Fitting a nanobody to a Thermococcus DUF2240 protein

How does a binder cover a surface where greasy side chains lie among charged ones? This site on a DUF2240 domain-containing protein from Thermococcus mixes leucines, tyrosines and methionine with arginines and acids, across helices and loops. Burying hydrocarbon is generally favorable, but polar groups stripped of water need new partners.

The target sequence was: MHPIKRAVEYKGSIEFTRSELVGILAFSLRLMDVKSAKELIAKSLEEGLLEEKGGLLVVNKALLSEEEAGEDFFNEMVSYIAEALGWEREEVIEGIKSLRERYGDLDERVLVYLLGMDKGVDMSRFRDRLEL

The starting nanobody was: QVQLVETGGGLVQPGGSLRLSCTASGFTFSDYFMNWVRQAPGKGLEWLSLILSNGNGASYADSVKGRFTISRDNAKNTLYLQMNSLQPDDTAVYFCAREDEGLPLDLDEEYYHWGQGTQVTVSS

Predicted complex (target, then binder):
């Protein structure tokens, strides 16, 4: 589950001060250290997942849902390949890393698809969702 | 039967441009990822580029990135390679290749269908 979603559920609100959000992530939920919490907030502001409004950080709920769905799909494909090959998740991730050397310009989920094809896994169930 | 026919090669001066075409038949072109590969005189195969089946993503070898552009027209069953800023070391036979069941990392695999190639010569 996305750390920002965890923080929203913990507080029951999509609005935070910076210090409050850092405190929730690092101390209340213990998901990461203070430095990592600040980096996540900065990245989330850059991506638009968090918006600064009136001295508060406000979560973009639609984008948060989108990012979780994308991560769930990536993990679904990785798990499917791992099960099909009898591999650990880490072995699948290492295979994807190798593909980046040639295909790093492609979407990460397309790289997972390519890895499955290379290893003889039937990836056809994912074509429509990848728009291939 | 699957057929891939490359055209558009020729003699060009350094700094010049060419556009290669690959006409496909015998299969549903829009279902397949397509590649350009070249073989310089006395050398092995060099992978150049891949394009996704719907044309919405492409990848390039570092040696051609920024100079070559892969594209496709699925309505015409045709793959293209626009080659700009050509240099003498781009001299090679250029092949289009259909990726079937294998990963494009291994060009020695029998998982590709190959065209007969078109010669590109860059020389003054």
């Amino acid at each position: 589950m996305h750390p920002i979603k965890r923080a929203v559920e913990y507080k029951g609100s999509i609005e935070f001060t910076r210090s409050e959000l850092v405190g929730i992530l690092a101390f209340s939920l213990r998901l990461m250290d203070v430095k990592s919490a600040k980096e996540l907030i900065a990245k989330s502001l850059e991506e638009g997942l968090l918006e600064e409004k009136g001295g508060l950080l406000v979560v973009n709920k639609a984008l948060l849902s989108e990012e979780e769905a994308g991560e769930d799909f990536f993990n679904e494909m990785v798990s499917y390949i791992a099960e099909a090959l009898g591999w650990e998740r880490e072995e699948v991730i290492e295979g994807i890393k190798s593909l980046r050397e040639r295909y790093g310009d492609l979407d990460e989920r397309v790289l997972v698809y390519l890895l499955g094809m290379d290893k003889g896994v039937d990836m056809s169930r994912f074509r429509d969702r990848l728009e291939l | 039967q699957v057929q891939l026919v490359e055209t558009g090669g020729g003699l060009v001066q350094p700094g010049g441009s060419l556009r290669l075409s690959c006409t496909a038949s015998g299969f549903t072109f829009s279902d397949y990822f397509m590649n350009w590969v070249r073989q310089a005189p006395g050398k092995g195969l060099e992978w150049l580029s891949l394009i996704l089946s719907n044309g919405n993503g492409a990848s390039y070898a570092d040696s051609v990135k920024g100079r070559f552009t892969i594209s496709r027209d699925n309505a015409k069953n045709t793959l293209y390679l626009q080659m700009n800023s050509l240099q003498p070391d781009d001299t090679a036979v250029y092949f289009c290749a259909r990726e079937d069941e294998g990963l494009p990392l291994d060009l020695d695999e029998e998982y590709y269908h190959w065209g007969q190639g078109t010669q590109v010569t860059v020389s003054s």

Nothing was tested at the bench; structures and binding outcomes alike came from computation. Residues are numbered sequentially along each chain, without an antibody scheme, and belong to the nanobody unless assigned to the target. Each mutant was compared with the parent sequence, the best design up to that point.

The first substitution, L105→Q in CDR3, replaced a leucine that lay against target L99 and Y103 and hydrogen-bonded through its backbone to target R102. It was predicted to weaken binding greatly. No reliable complex emerged, plausibly because a polar amide suited that greasy patch poorly.

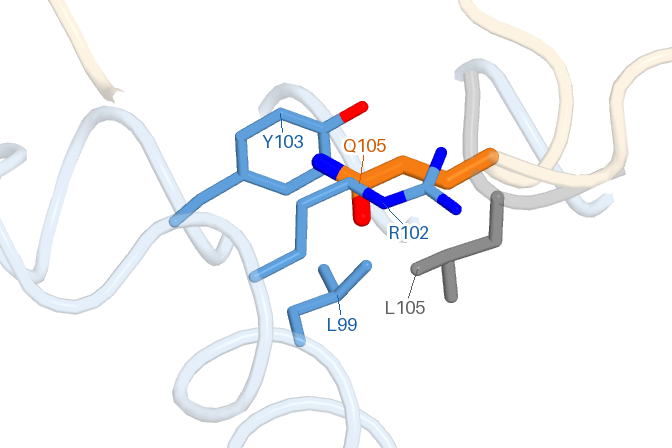
L105→Q overlaid on the parent pose near target L99, R102 and Y103, with the old side chain gray, the new one orange and target residues blue. The close-ups each come from a single predicted structure, whose polar contacts are dashed; a bond that most other predictions lack is treated as absent in the text.

In CDR2, L52→A and S53→T changed a leucine touching target L106, V110 and L132 and a serine grazing target R127 and L132. The pair was predicted to be harmful. The pose became uncertain, perhaps because alanine could not span the three hydrophobic residues.

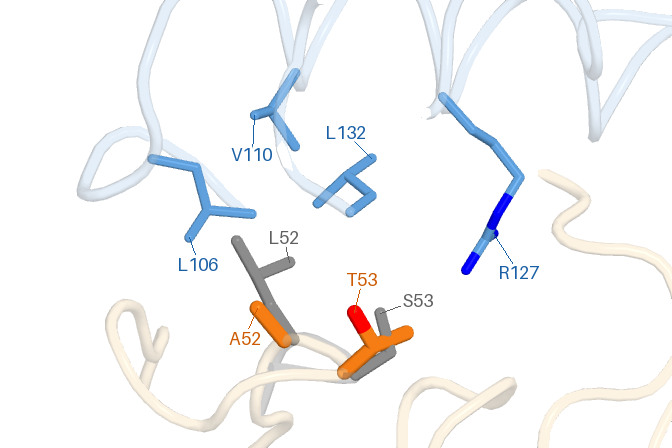
L52→A and S53→T overlaid on the parent pose near target L106, V110, R127 and L132.

Next, F33→G removed a CDR1 ring resting on target Y113, L114 and L132, while L105→I reshaped the side chain at target L99 and Y103. Predicted binding weakened sharply, with no dependable pose. Losing the ring probably left a gap, although isoleucine may also have fitted badly.

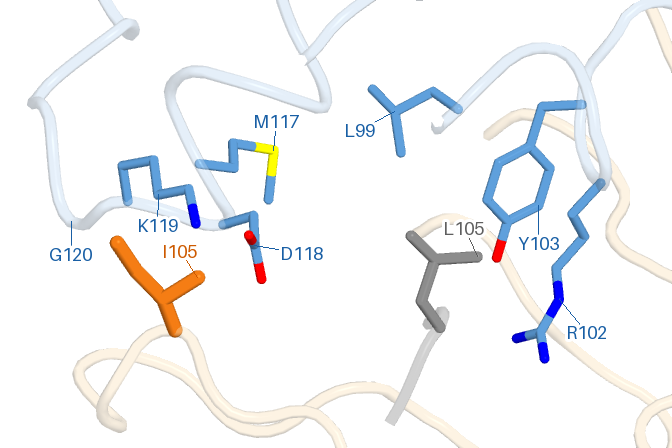
L105→I overlaid on the parent pose near target L99, R102 and Y103.

Another mutant combined L50→F, N54→H, S59→K and L103→R. On the target, the old residues had met Y103, the E131 backbone, R102 and Y103, and D118, respectively. This was predicted to be strongly deleterious. The nanobody could not be placed with confidence, so crowding around target Y103 was only a guess.

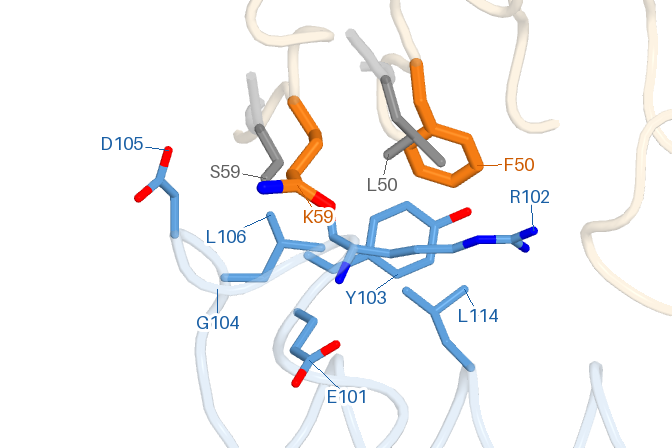
S59→K and L50→F near target R102, Y103, D105 and L106.

N54→R alone changed the CDR2 asparagine bonded to the backbone of target E131. It was predicted to strengthen binding. Arginine kept that hydrogen bond and lay along target E131 and L132, while binder N56 gained a bond to the same backbone. The longer side chain apparently covered more of this loop, and the mutant became the parent sequence.

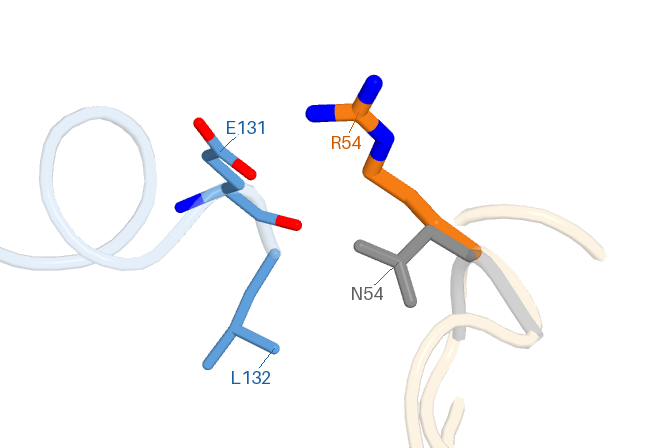
N54→R beside target E131 and L132.

E101→N removed a CDR3 charge that had no lasting target contact. The substitution was predicted to be about neutral and was not kept. Asparagine only brushed target M117, probably too lightly to matter.

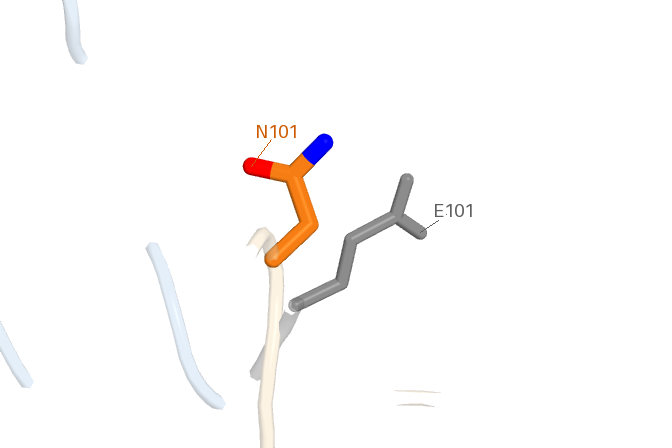
E101→N, with no target residue close enough to be drawn.

S53→R, R54→G, P104→S and L105→P altered two regions: the CDR2 pair had faced target R127, E131 and L132, and the CDR3 pair target L99, R102 and Y103. The set was predicted to be very harmful. No trustworthy pose remained, possibly because glycine surrendered packing and proline at 105 removed a backbone hydrogen-bond donor.

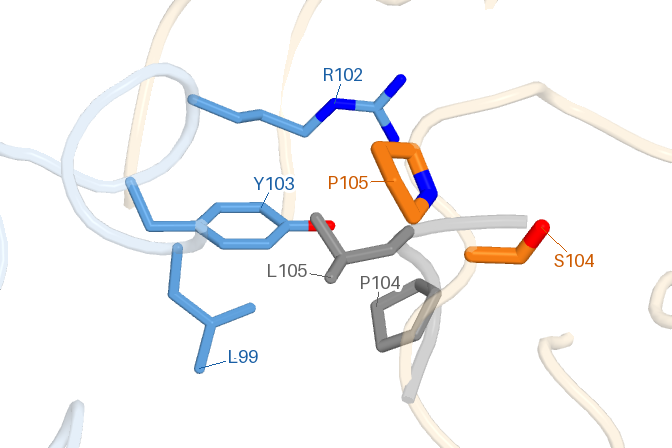
L105→P and P104→S near target L99, R102 and Y103.

Within CDR3 came E99→Q, E101→N, P104→V and D106→E. Only the proline had held steady contacts, resting on target Y103 and bonding through its backbone to target R102 and Y103. The combination was predicted to be beneficial. Q99 and N101 skimmed target M117, V104 kept the bond to target R102, and E106 stayed unengaged. Binder G102 gained a backbone-to-backbone bond with target M117, though R54 lost its hydrogen bond. Less charge and a freer backbone may have let the loop resettle. All four substitutions were carried forward.

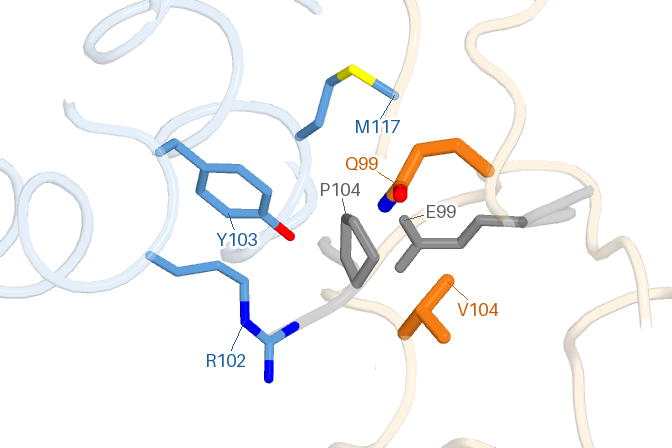
P104→V and E99→Q near target R102, Y103 and M117.

The next mutant carried S59→W, D100→L, N101→V and L103→H. The serine had bonded to the target R102 backbone and touched target Y103 and L106; D100 and N101 had grazed target M117, and L103 had bonded to target D118. Binding was predicted to weaken substantially. Tryptophan engaged target D105 and L106, the CDR3 replacements made faint contact at most, and binder L50 and L52 lost their hold on target Y103 and L106, respectively. The bulky ring may have wedged CDR2 away.

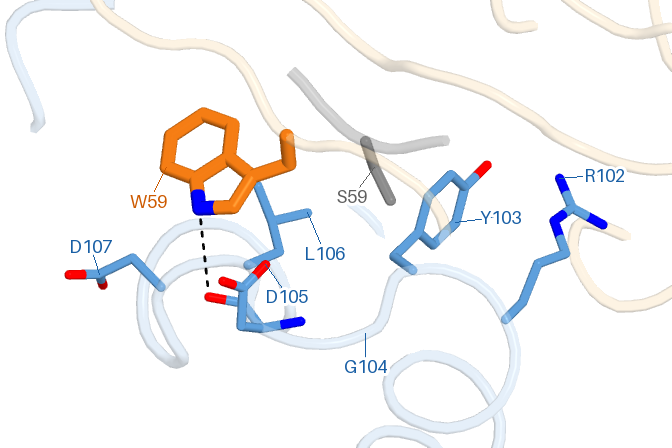
S59→W near target R102, Y103, D105 and L106.

F33→L, R54→S, N101→E and L103→I replaced the ring on target Y113, L114, M117 and L132, the arginine on target E131 and L132, and residues beside target M117 and D118. They were predicted to be highly deleterious. I103 found target L99, Y103 and L114, but L33 scarcely reached target L114, S54 kept only target L132, and binder D31, N56 and G102 lost hydrogen bonds. The new packing seemingly could not repay those losses.

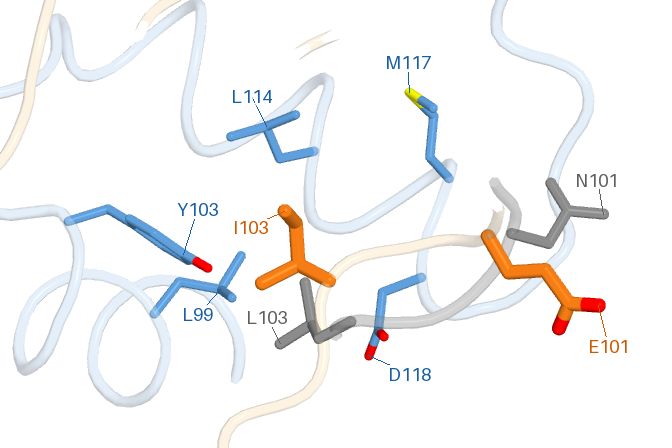
L103→I and N101→E near target L99, Y103, L114, M117 and D118.

Then came L52→H, S53→D, S59→L and L103→V. The CDR2 residues had chiefly covered target R102, Y103, L106, V110 and L132, while L103 met target D118. A large weakening of binding was predicted, and no convincing pose was found. Polar histidine on a hydrophobic patch and loss of the S59 hydroxyl were both plausible causes.

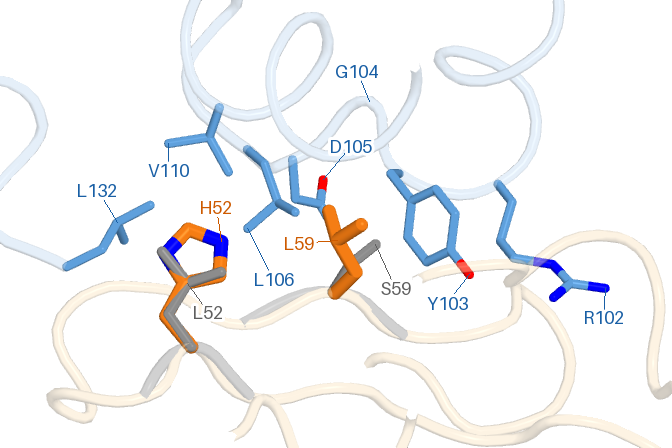
S59→L and L52→H overlaid on the parent pose near target R102, Y103, L106, V110 and L132.

Q99→Y and L103→H replaced a glutamine skimming target M117 and a leucine whose backbone bonded to target D118. These were predicted to be helpful. Tyrosine settled against target M117, while histidine only grazed target D118. Binder R54 recovered its hydrogen bond and L105 gained packing on target R102 and Y103, although V104 lost its bond to target R102. Aromatic rings pair well with methionine, a likely contribution, but neither substitution was tested alone. Both entered the parent sequence.

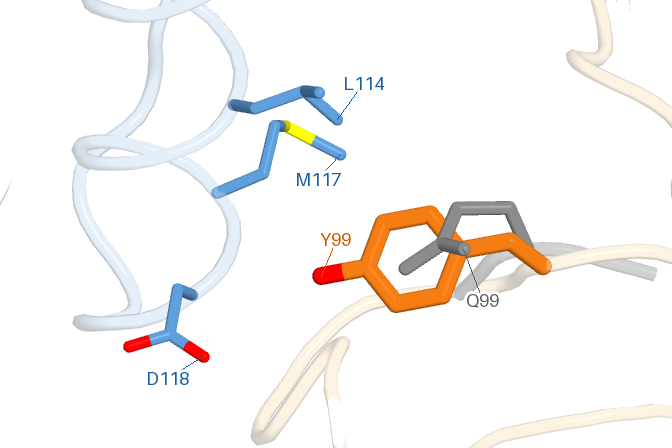
Q99→Y near target L114, M117 and D118.

V104→Y enlarged a valine that touched target Y103 and D118, with a backbone bond to the latter. It was predicted to weaken binding. Tyrosine reached target L114 and added backbone bonds to target R102 and Y103, yet binder Y99 left target M117 and binder L105 left target Y103. The ring apparently gained contacts at its neighbors' expense.

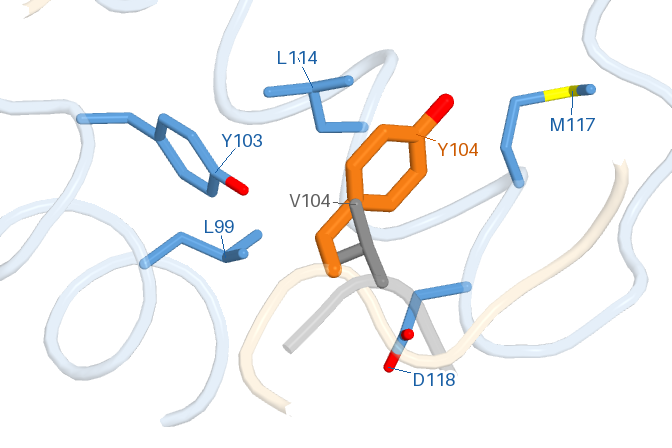
V104→Y near target Y103, L114, M117 and D118.

R54→N, H103→L, V104→I and L105→V changed the arginine at target E131 and L132 and the CDR3 stretch along target L99, R102, Y103 and D118. The mutant was predicted to be severely harmful. Packing disappeared at 54, 104 and 105, and N56 lost its hydrogen bond, though S53 gained one to target R127. Side-chain shape seemed to matter as well as greasiness.

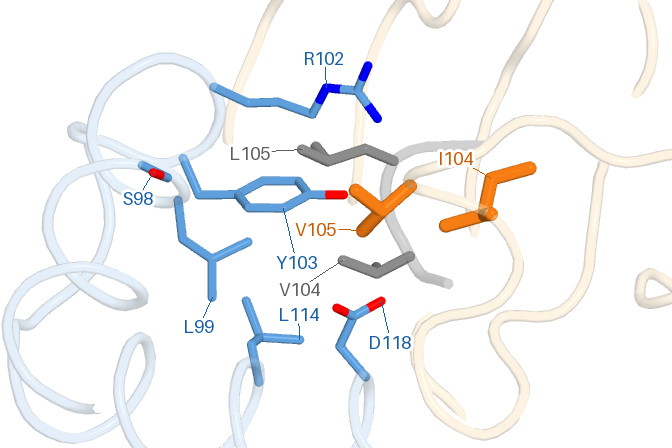
V104→I and L105→V near target L99, R102, Y103 and D118.

Four aromatic substitutions followed: R54→F, N56→Y, S59→W and H103→Y. The first three old residues had bonded to the target backbone at E131 or R102, and the histidine had brushed target D118. Predicted binding was far weaker. No credible pose formed, perhaps because large rings displaced the polar contacts of CDR2.

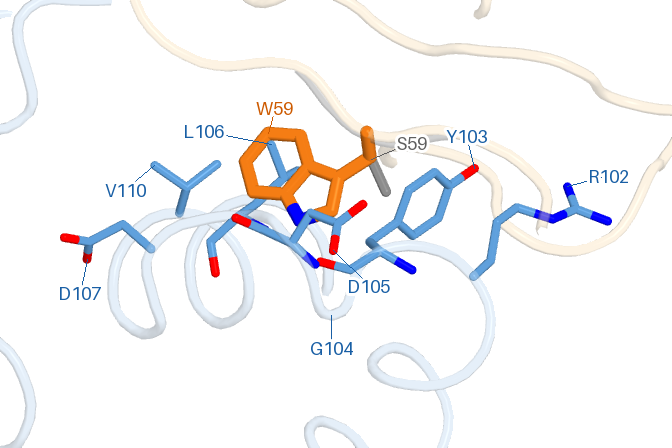
S59→W overlaid on the parent pose near target R102, Y103, D105 and L106.

With D31→E, R54→K, A58→L and G102→P, the old target partners were R127, then E131 and L132, then D105 and L106 (lightly), and M117. This mutant was predicted to be deleterious. E31 and L58 behaved like their predecessors, but lysine retained only packing on target E131, and V104 slipped off target Y103. Proline lost the backbone bond to target M117, probably because it lacks an amide hydrogen.

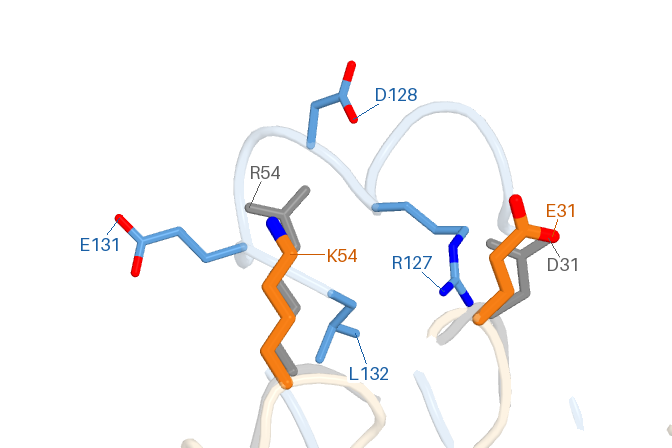
R54→K and D31→E near target R127, D128, E131 and L132.

R54→N, Y99→E, N101→E and V104→P restored starting residues at positions that had met target E131 and L132, M117, Y103 and D118. Together they were predicted to weaken binding markedly. Proline still packed well, but N54 kept only its hydrogen bond, E99 disengaged, and binder N56 and G102 lost their bonds. The cost likely lay around target M117 and E131.

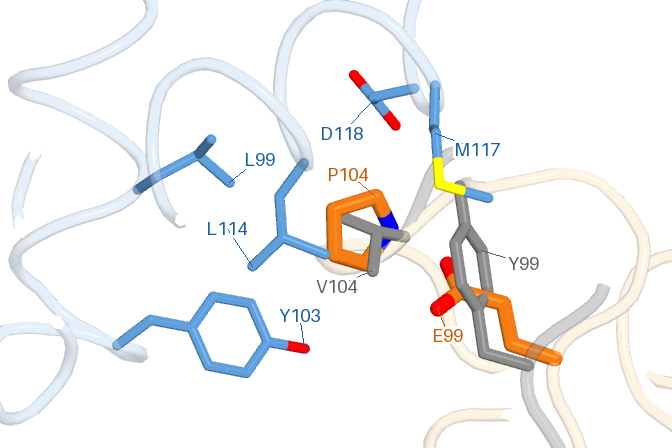
V104→P and Y99→E near target Y103, L114, M117 and D118.

The best design overall thus carried N54→R, E99→Y, E101→N, L103→H, P104→V and D106→E. It was predicted to bind far better than the start, with a confidently modelled interface.

Its sequence was: QVQLVETGGGLVQPGGSLRLSCTASGFTFSDYFMNWVRQAPGKGLEWLSLILSRGNGASYADSVKGRFTISRDNAKNTLYLQMNSLQPDDTAVYFCARYDNGHVLELDEEYYHWGQGTQVTVSS

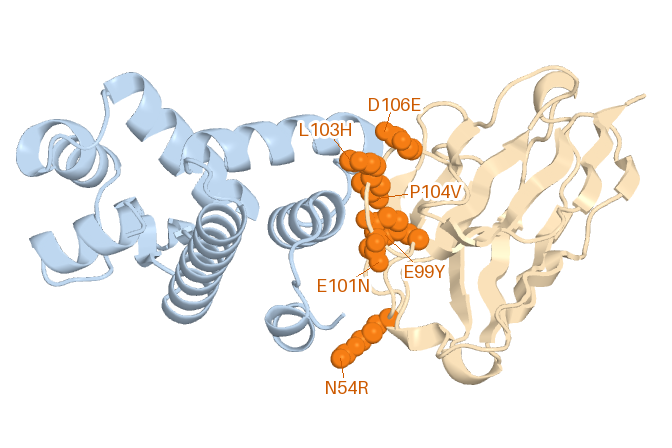
The final complex, with the target pale blue, the binder pale orange and side chains that differ from the start as orange spheres.

What did this target want? The predictions favored a hydrophobic core: an aromatic F33 on target Y113, L114 and L132, leucine at 52 on target L106, V110 and L132, and W47, L50 and L105 around target Y103. They favored tyrosine at 99 against target M117, glycine at 102 to bond with that residue's backbone, and a compact valine at 104. Around the core, the preferred design used polar R54, N56 and S59 to hydrogen-bond with the target backbone, and K65 to pair with target D105. Although many substitutions were tested only in groups, the predictions argued against shrinking 33, 52 or 54, adding bulk at 59 or 104, putting proline at 102, or making 105 polar or differently branched.